The target is the energy transducer TonB from Nitrospira, possibly a single domain of it, and the binder is a nanobody of 126 residues.

Target sequence: MPSIRESIRLVNRPTPRAREAIVSRILHADYGWLAEMLFAKVEQSKRYPTFAKSRRWQGNVMLQAVIHEDGSISDITIVTPSGHSILDLDAVALLEQASPVQLKYPLGQSHVVVHIPIGYRLE

Starting nanobody: QVQLVESGGGLVQAGGSLRLSCAASGRTSEVNLYGWFRQAQGKEREFVATITRISGIAYYTNSVKGRFTISRDDATNTVYLQMNSLKPEDTAIYYCAAMRRGYLGDFVDSSYYSYWGQGTQVTVSS

Structure prediction before any mutation:
């Protein structure tokens, strides 16, 4: 299973310990709660595609997405493909299914751009 | 529930083009992926293409890649399959299918799709 602390990262975080989302008004907000929420939603639904499992295909997909103040997820793109289109498409569908997320706290702006790693490993 | 109705099939000469449509109605917000499958006479139903409902990201079986394009129009809840450079081996009944949210994983496997149209015949003559 992928490490929880390495599964989802927010883009443009201002410190080495935490990566802040895009914060246009110089807010140093900790979006750790958002990363945890996104990871939980993704892992809840994650399932290894049977065709990829039979071929023993593994890899990590890096997605970029926009999270809105209402919790909706949009503008999902593949930043780094896993090397297998089936895993990449599964990752996109998985993130789409997570929308909307129930935001624990306000974002402090209209949207946040995030990078989300989704790992496929066989044990 | 989601209802799917295909149209646009017909007879076409090899090298020709057709565009299939799949009108989706009902609780389409339940849909995660749309797909096209086909079944030639005497053969098993096989995967053709799939598209994510929101982001429009697509995957194709190798034999149609570069010739077929799946797309969708969110305003009309319609999924399209543009088929170019058709070959006699593309002759089949083409089915539109939809996968529910929560049934992620194996989008090339027809058993993961909960909703199906009745199919439209495509015949490609040489």
């Amino acid at each position: 299973m992928p490490s929880i602390r390495e599964s989802i990262r927010l883009v443009n975080r201002p410190t080495p310990r935490a990566r802040e989302a895009i914060v246009s008004r110089i807010l140093h907000a900790d979006y750790g709660w958002l990363a945890e929420m996104l990871f939980a939603k993704v892992e809840q639904s994650k399932r290894y595609p049977t065709f990829a499992k039979s071929r023993r295909w593994q890899g990590n997909v890096m997605l970029q997405a926009v999270i809105h103040e209402d919790g909706s997820i949009s503008d999902i793109t593949i930043v780094t493909p896993s090397g297998h289109s089936i895993l990449d498409l599964d990752a996109v569908a998985l993130l789409e299914q997570a929308s909307p997320v129930q935001l624990k706290y306000p974002l402090g702006q209209s949207h946040v751009v995030v990078h989300i790693p989704i790992g496929y490993r066989l044990e | 529930q989601v209802q799917l109705v295909e149209s646009g099939g017909g007879l076409v000469q090899a090298g020709g083009s057709l565009r299939l449509s799949c009108a989706a109605s009902g609780r389409t917000s339940e849909v995660n992926l749309y797909g096209w499958f086909r079944q030639a006479q005497g053969k098993e139903r096989e995967f053709v293409a799939t598209i994510t409902r929101i982001s429009g990201i697509a995957y194709y079986t190798n034999s149609v890649k570069g010739r077929f394009t799946i797309s969708r129009d969110d305003a009309t809840n319609t999924v399209y399959l543009q088929m170019n450079s058709l070959k006699p081996e593309d002759t089949a009944i083409y089915y539109c299918a939809a996968m529910r949210r929560g049934y992620l994983g194996d989008f090339v496997d027809s058993s993961y799709y909960s909703y199906w149209g009745q199919g439209t015949q495509v015949t490609v003559s040489s």

The site centres on the target's helical stretch from S85 to Q97, with T50 and F51 on another helix and neighbouring loop and strand residues. Numbering runs sequentially along each chain, without an antibody scheme. Every structure and binding effect here, however plausible, is computed rather than measured.

Each candidate makes one replacement in the template, the best design so far. Replaced residues belong to the nanobody, and the partners they touch belong to the target.

## Candidate 1

Is the L33F variant, changed in CDR1, predicted to bind more strongly?

Result: No, it appears comparable, and the template stays. Leucine only grazes the target's A93, whereas phenylalanine rests on L89 and A93. Elsewhere, the binder's D106 gains a hydrogen bond and its I54 loses one, so the changes may cancel.

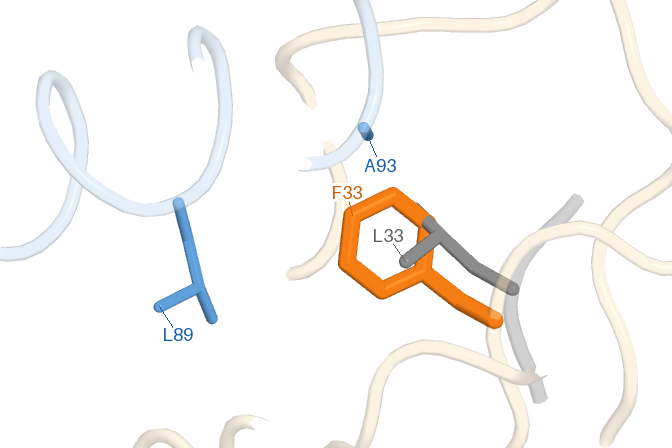
L33F near target L89 and A93, with the old side chain gray, the new one orange and target residues blue. Dashes in these pictures mark polar contacts in a single prediction; the description keeps to bonds found in a majority of the models.

## Candidate 2

True or false: S55I, in CDR2, would cost the binder some binding.

Result: True, a large loss is predicted. Serine hydrogen-bonds to the target's E96 through both backbone and side chain. Isoleucine is bulkier and has no hydroxyl, a likely cause, though the variant has no reliable pose to inspect.

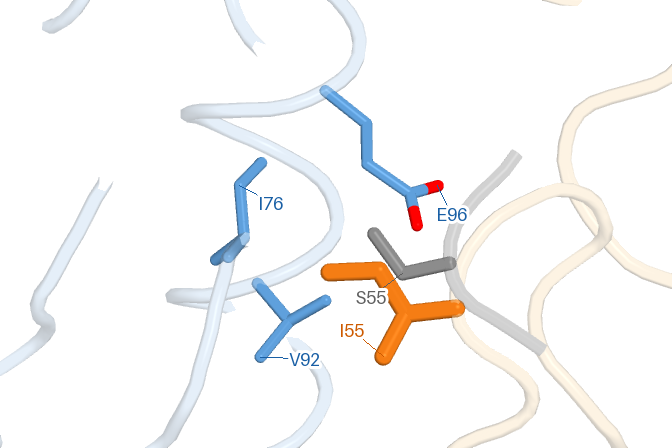
S55I with target I76, V92 and E96.

## Candidate 3

Is the R101V variant, changed in CDR3, going to bind worse?

Result: Yes, modelled binding is worse. Arginine lies against the target's Q97 and hydrogen-bonds to the backbone of Q97 and S99. The short, nonpolar valine keeps only the packing, apparently without enough compensation.

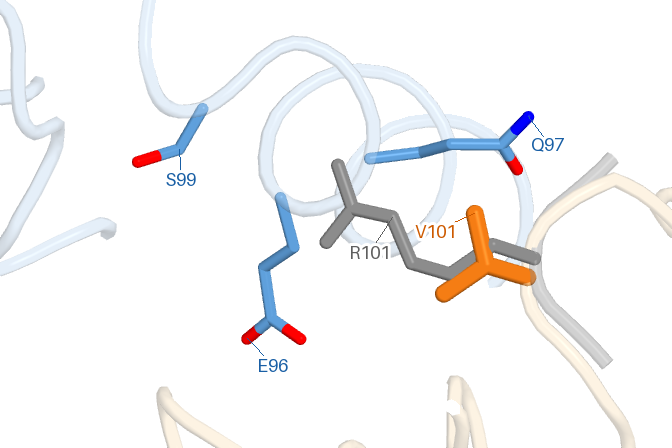
R101V with target E96, Q97 and S99.

## Candidate 4

Is G102K, next along CDR3, predicted to strengthen binding?

Result: No, it appears comparable and is set aside. Glycine's backbone bond to the target's Q97 disappears, and lysine finds no stable partner. The binder shifts, trading several CDR2 contacts for new packing on target I78 and F51.

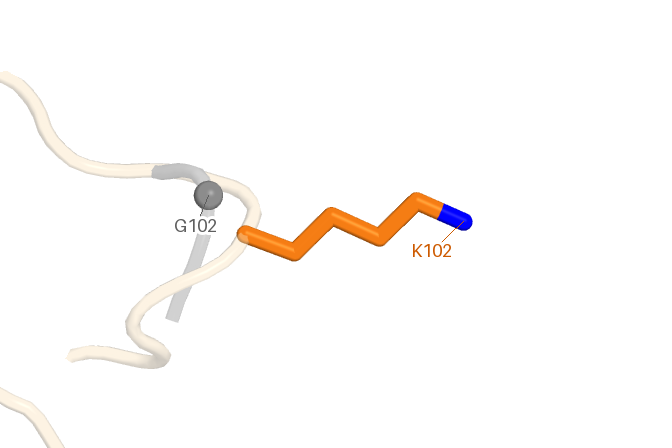
G102K, with the old binder laid onto the new pose and no target residue close enough to draw.

## Candidate 5

True or false: D106S, in CDR3, would cost some binding.

Result: True, predicted binding drops. Aspartate sits against the target's T50, while the serine variant cannot be placed with confidence. Aspartate's reach or charge may matter, but the contacts do not settle which.

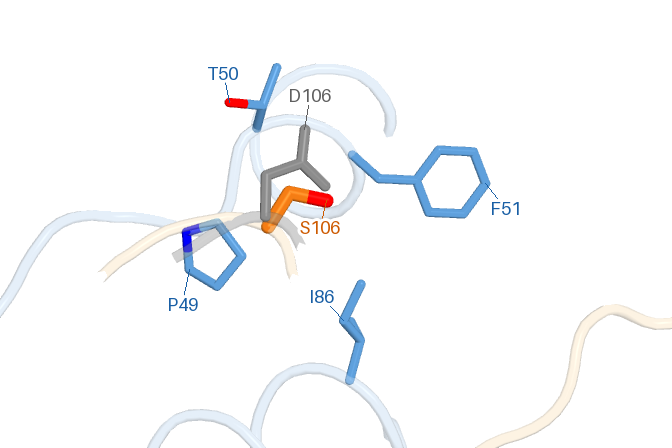
D106S with target P49, T50, F51 and I86.

## Candidate 6

Is the N32L variant, changed in CDR1, going to bind worse?

Result: No, it is predicted to bind better and becomes the template. Asparagine only brushes the target's A93, E96 and Q97. Leucine settles on A93 and Q97, and the binder's R101 adds a bond to the E96 backbone. Alanine's methyl and glutamine's carbon stem plausibly suit a nonpolar neighbour.

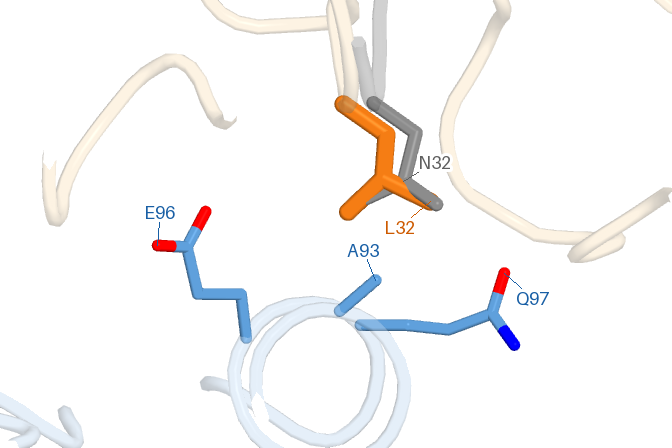
N32L with target A93, E96 and Q97.

## Candidate 7

Is V108I, in CDR3, predicted to strengthen binding?

Result: Yes, it appears stronger and is carried forward. Valine scarcely reaches the target's F51. Isoleucine, one carbon larger, packs against the ring, probably burying more hydrophobic surface.

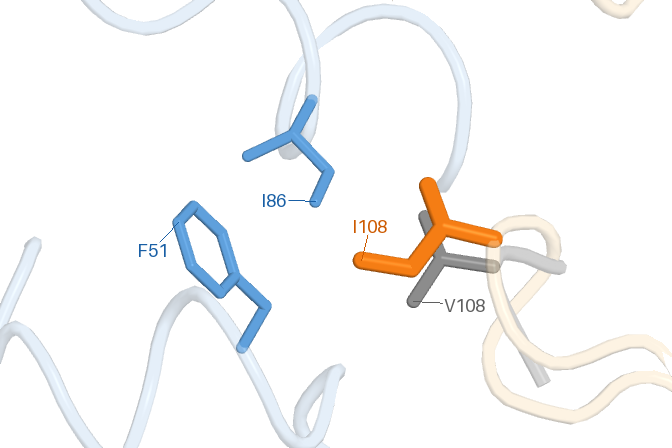
V108I with target F51 and I86.

## Candidate 8

True or false: L33W, in CDR1, would cost some binding.

Result: True, the model loses binding. Where leucine skims the target's L89 and A93, tryptophan covers both, reaches V92 and hydrogen-bonds to E96. However, the binder's T52 leaves L89 and its R101 loses the E96 backbone bond. Phenylalanine was tolerated earlier, so the larger ring may crowd its neighbours.

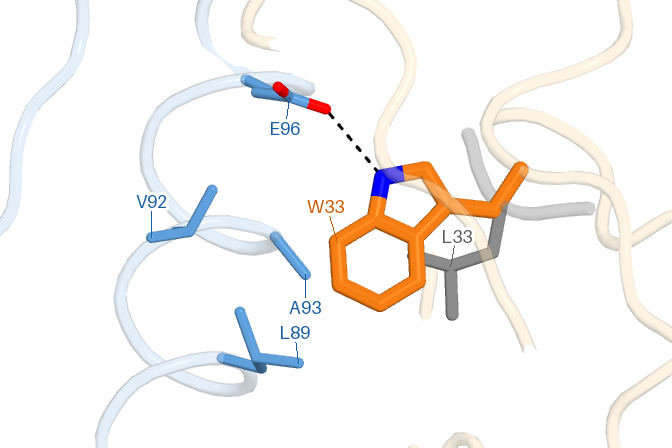
L33W with target L89, V92, A93 and E96.

## Candidate 9

Is the L32I variant going to bind worse?

Result: No, it is expected to bind about equally, and leucine stays. Both isomers lie against the target's E96 and Q97, suggesting that nonpolar bulk matters more here than branching.

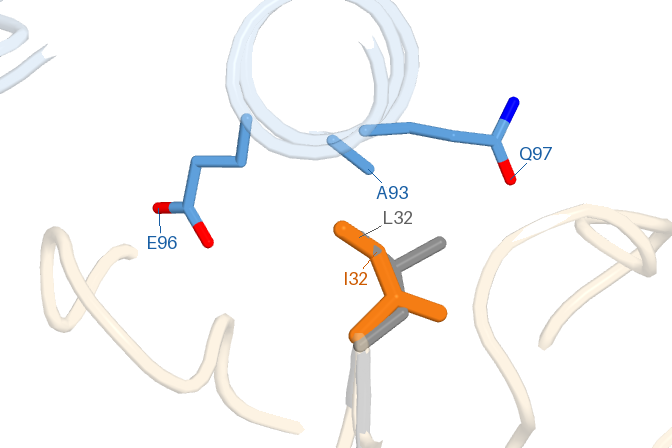
L32I with target A93, E96 and Q97.

## Candidate 10

Is R101L predicted to strengthen binding?

Result: No, it appears comparable, and arginine stays. Leucine gives up the bonds to the target's backbone at E96, Q97 and S99 but still packs on Q97, while the binder's L104 gains a backbone bond to Q97. That bond or leucine's extra length may explain why it fares better than valine did, although the templates also differ.

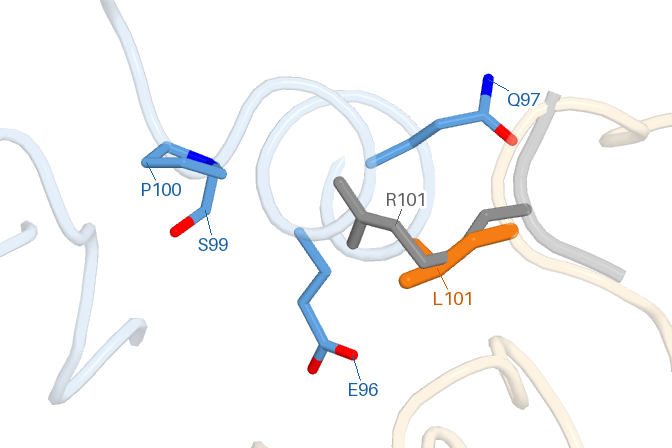
R101L with target E96, Q97, S99 and P100.

## Candidate 11

True or false: G102A would cost some binding.

Result: False; predicted binding is retained, and the template is unchanged. Alanine loses glycine's backbone bond to the target's Q97, but the binder's R101 forms one instead and its L104 packs there. Neighbours seem able to take over.

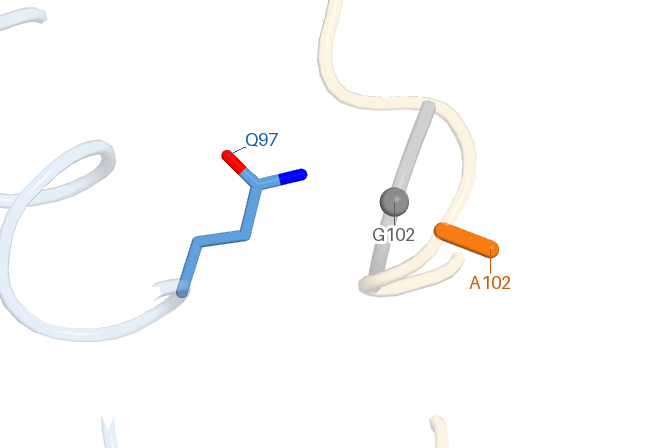
G102A with target Q97.

## Candidate 12

Is the Y59R variant, changed in CDR2, going to bind worse?

Result: Yes, far worse in the prediction. Tyrosine covers the target's S85 and I86. Arginine keeps S85, reaches L89 and forms a salt bridge with D88, but abandons I86. A charge pair is probably a poor substitute for a ring on this hydrophobic side chain.

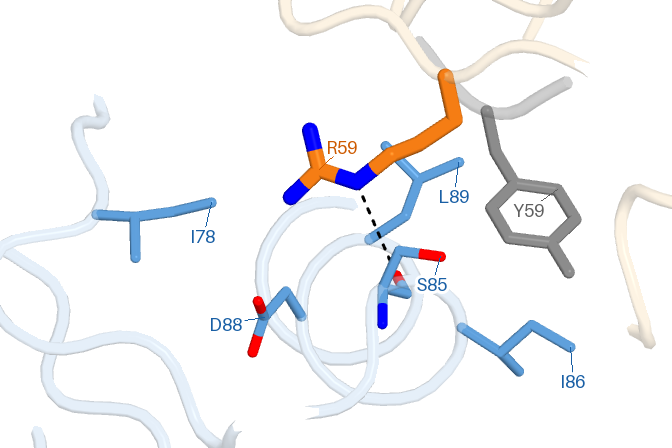
Y59R with target I78, S85, I86, D88 and L89.

## Candidate 13

Is L32R predicted to strengthen binding?

Result: No, it appears much weaker. Leucine touches the target's E96 and Q97, whereas arginine keeps only Q97 and makes no salt bridge with E96. The binder's R101 also loses its E96 bond. A long, charged side chain seems ill-suited to this spot.

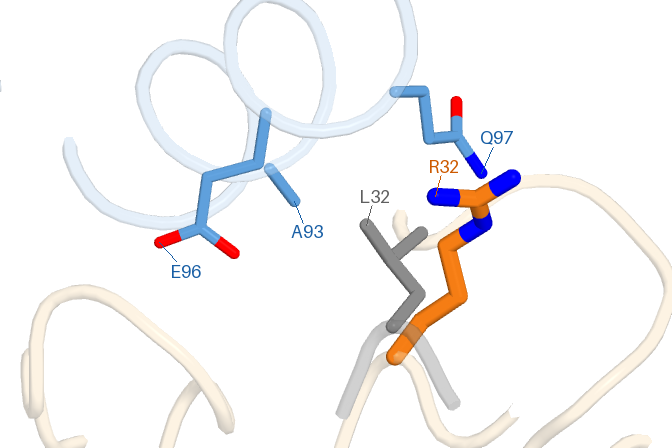
L32R with target A93, E96 and Q97.

## Candidate 14

True or false: T52V, in CDR2, would cost some binding.

Result: False; it gains predicted binding and becomes the template. Threonine packs on the target's L89 and V92 and hydrogen-bonds to E96. Valine swaps the hydroxyl for a methyl, losing that bond but packing on L89, V92, A93 and E96. The broader nonpolar fit apparently counts for more.

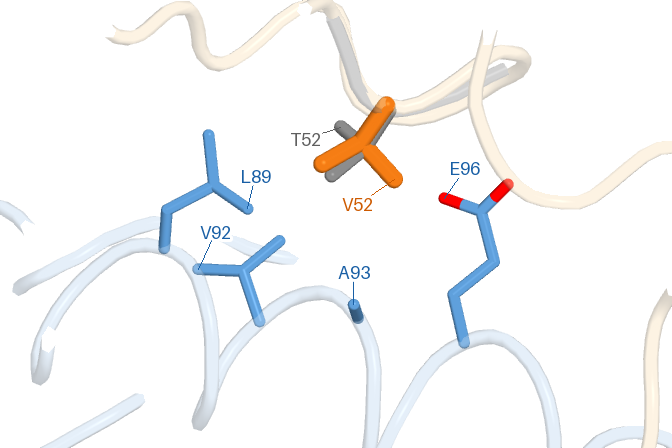
T52V with target L89, V92, A93 and E96.

## Candidate 15

Is the F107V variant, changed in CDR3, going to bind worse?

Result: No, it is modelled to bind better and is kept. Phenylalanine and valine both rest on the target's I86 and L89, so the contacts do not explain the gain. The smaller side chain may simply fit more easily.

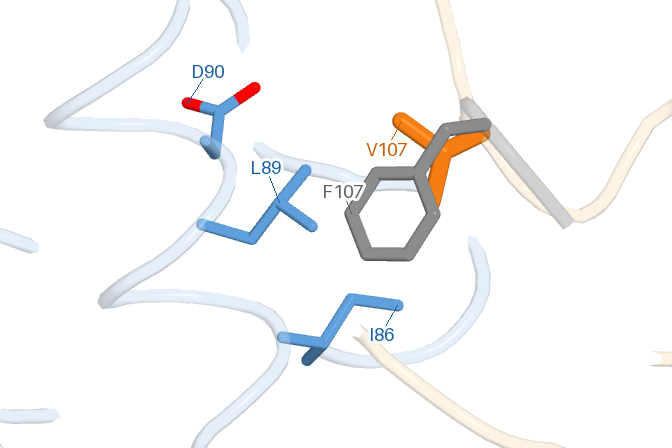
F107V with target I86, L89 and D90.

## Candidate 16

Is S55G predicted to strengthen binding?

Result: No, it appears weaker. Glycine holds neither of serine's bonds to the target's E96, the binder's I54 loses its own, and V52 packs less widely. A new salt bridge from R101 to E96 does not make up for this. With both larger and smaller replacements losing, serine's hydroxyl probably anchors the loop.

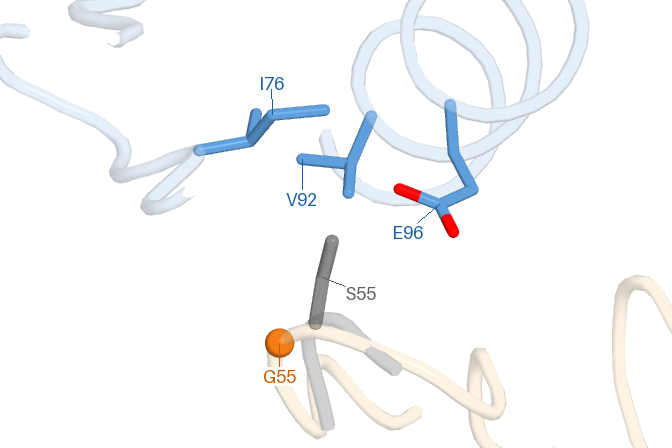
S55G with target I76, V92 and E96.

## Candidate 17

True or false: L32K would cost some binding.

Result: True, the predicted loss is large. Leucine's packing on the target's A93, E96 and Q97 gives way to a complex with no dependable pose. As with arginine, a long, positive side chain seems unwelcome despite the nearby glutamate.

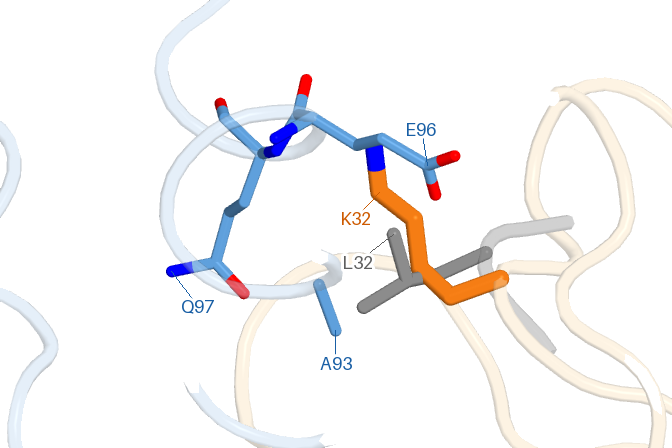
L32K with target A93, E96 and Q97.

## What this target wants

The best design carries N32L, T52V, F107V and V108I. It is predicted to bind far better than the starting nanobody, with a confidently modelled interface.

Final nanobody: QVQLVESGGGLVQAGGSLRLSCAASGRTSEVLLYGWFRQAQGKEREFVATIVRISGIAYYTNSVKGRFTISRDDATNTVYLQMNSLKPEDTAIYYCAAMRRGYLGDVIDSSYYSYWGQGTQVTVSS

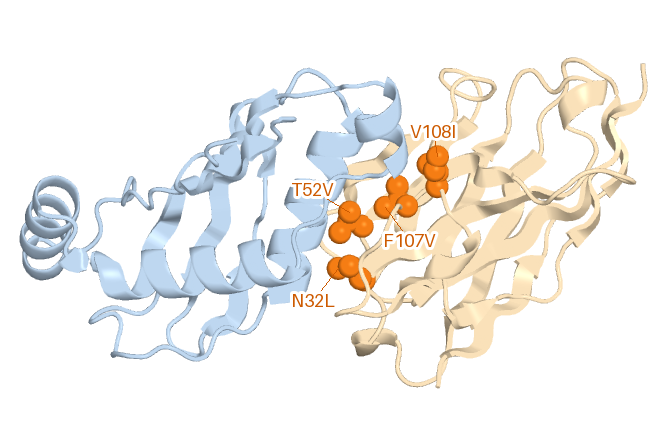
The whole final complex, with the target pale blue, the binder pale orange and side chains that differ from the start as orange spheres.

The predictions favor modest, branched hydrophobic side chains along the target's main helix: leucine or isoleucine at binder position 32 against E96 and Q97, valine at 52 over L89, V92 and A93, and valine at 107 on I86 and L89. Isoleucine at 108 extends the packing to the target's F51.

They also favor keeping the binder's S55 bonded to E96, its Y59 over S85 and I86, and its D106, which in the final model hydrogen-bonds to the target's backbone at T50 and F51. Binder position 101 accepts arginine or leucine, and 102 tolerates alanine or lysine without benefit.

The replacements to avoid are positive charges at binder positions 32 and 59, tryptophan at 33, valine at 101, serine at 106, and isoleucine or glycine at 55. In these predictions, a new salt bridge or hydrogen bond does not ensure a gain when existing contacts are lost.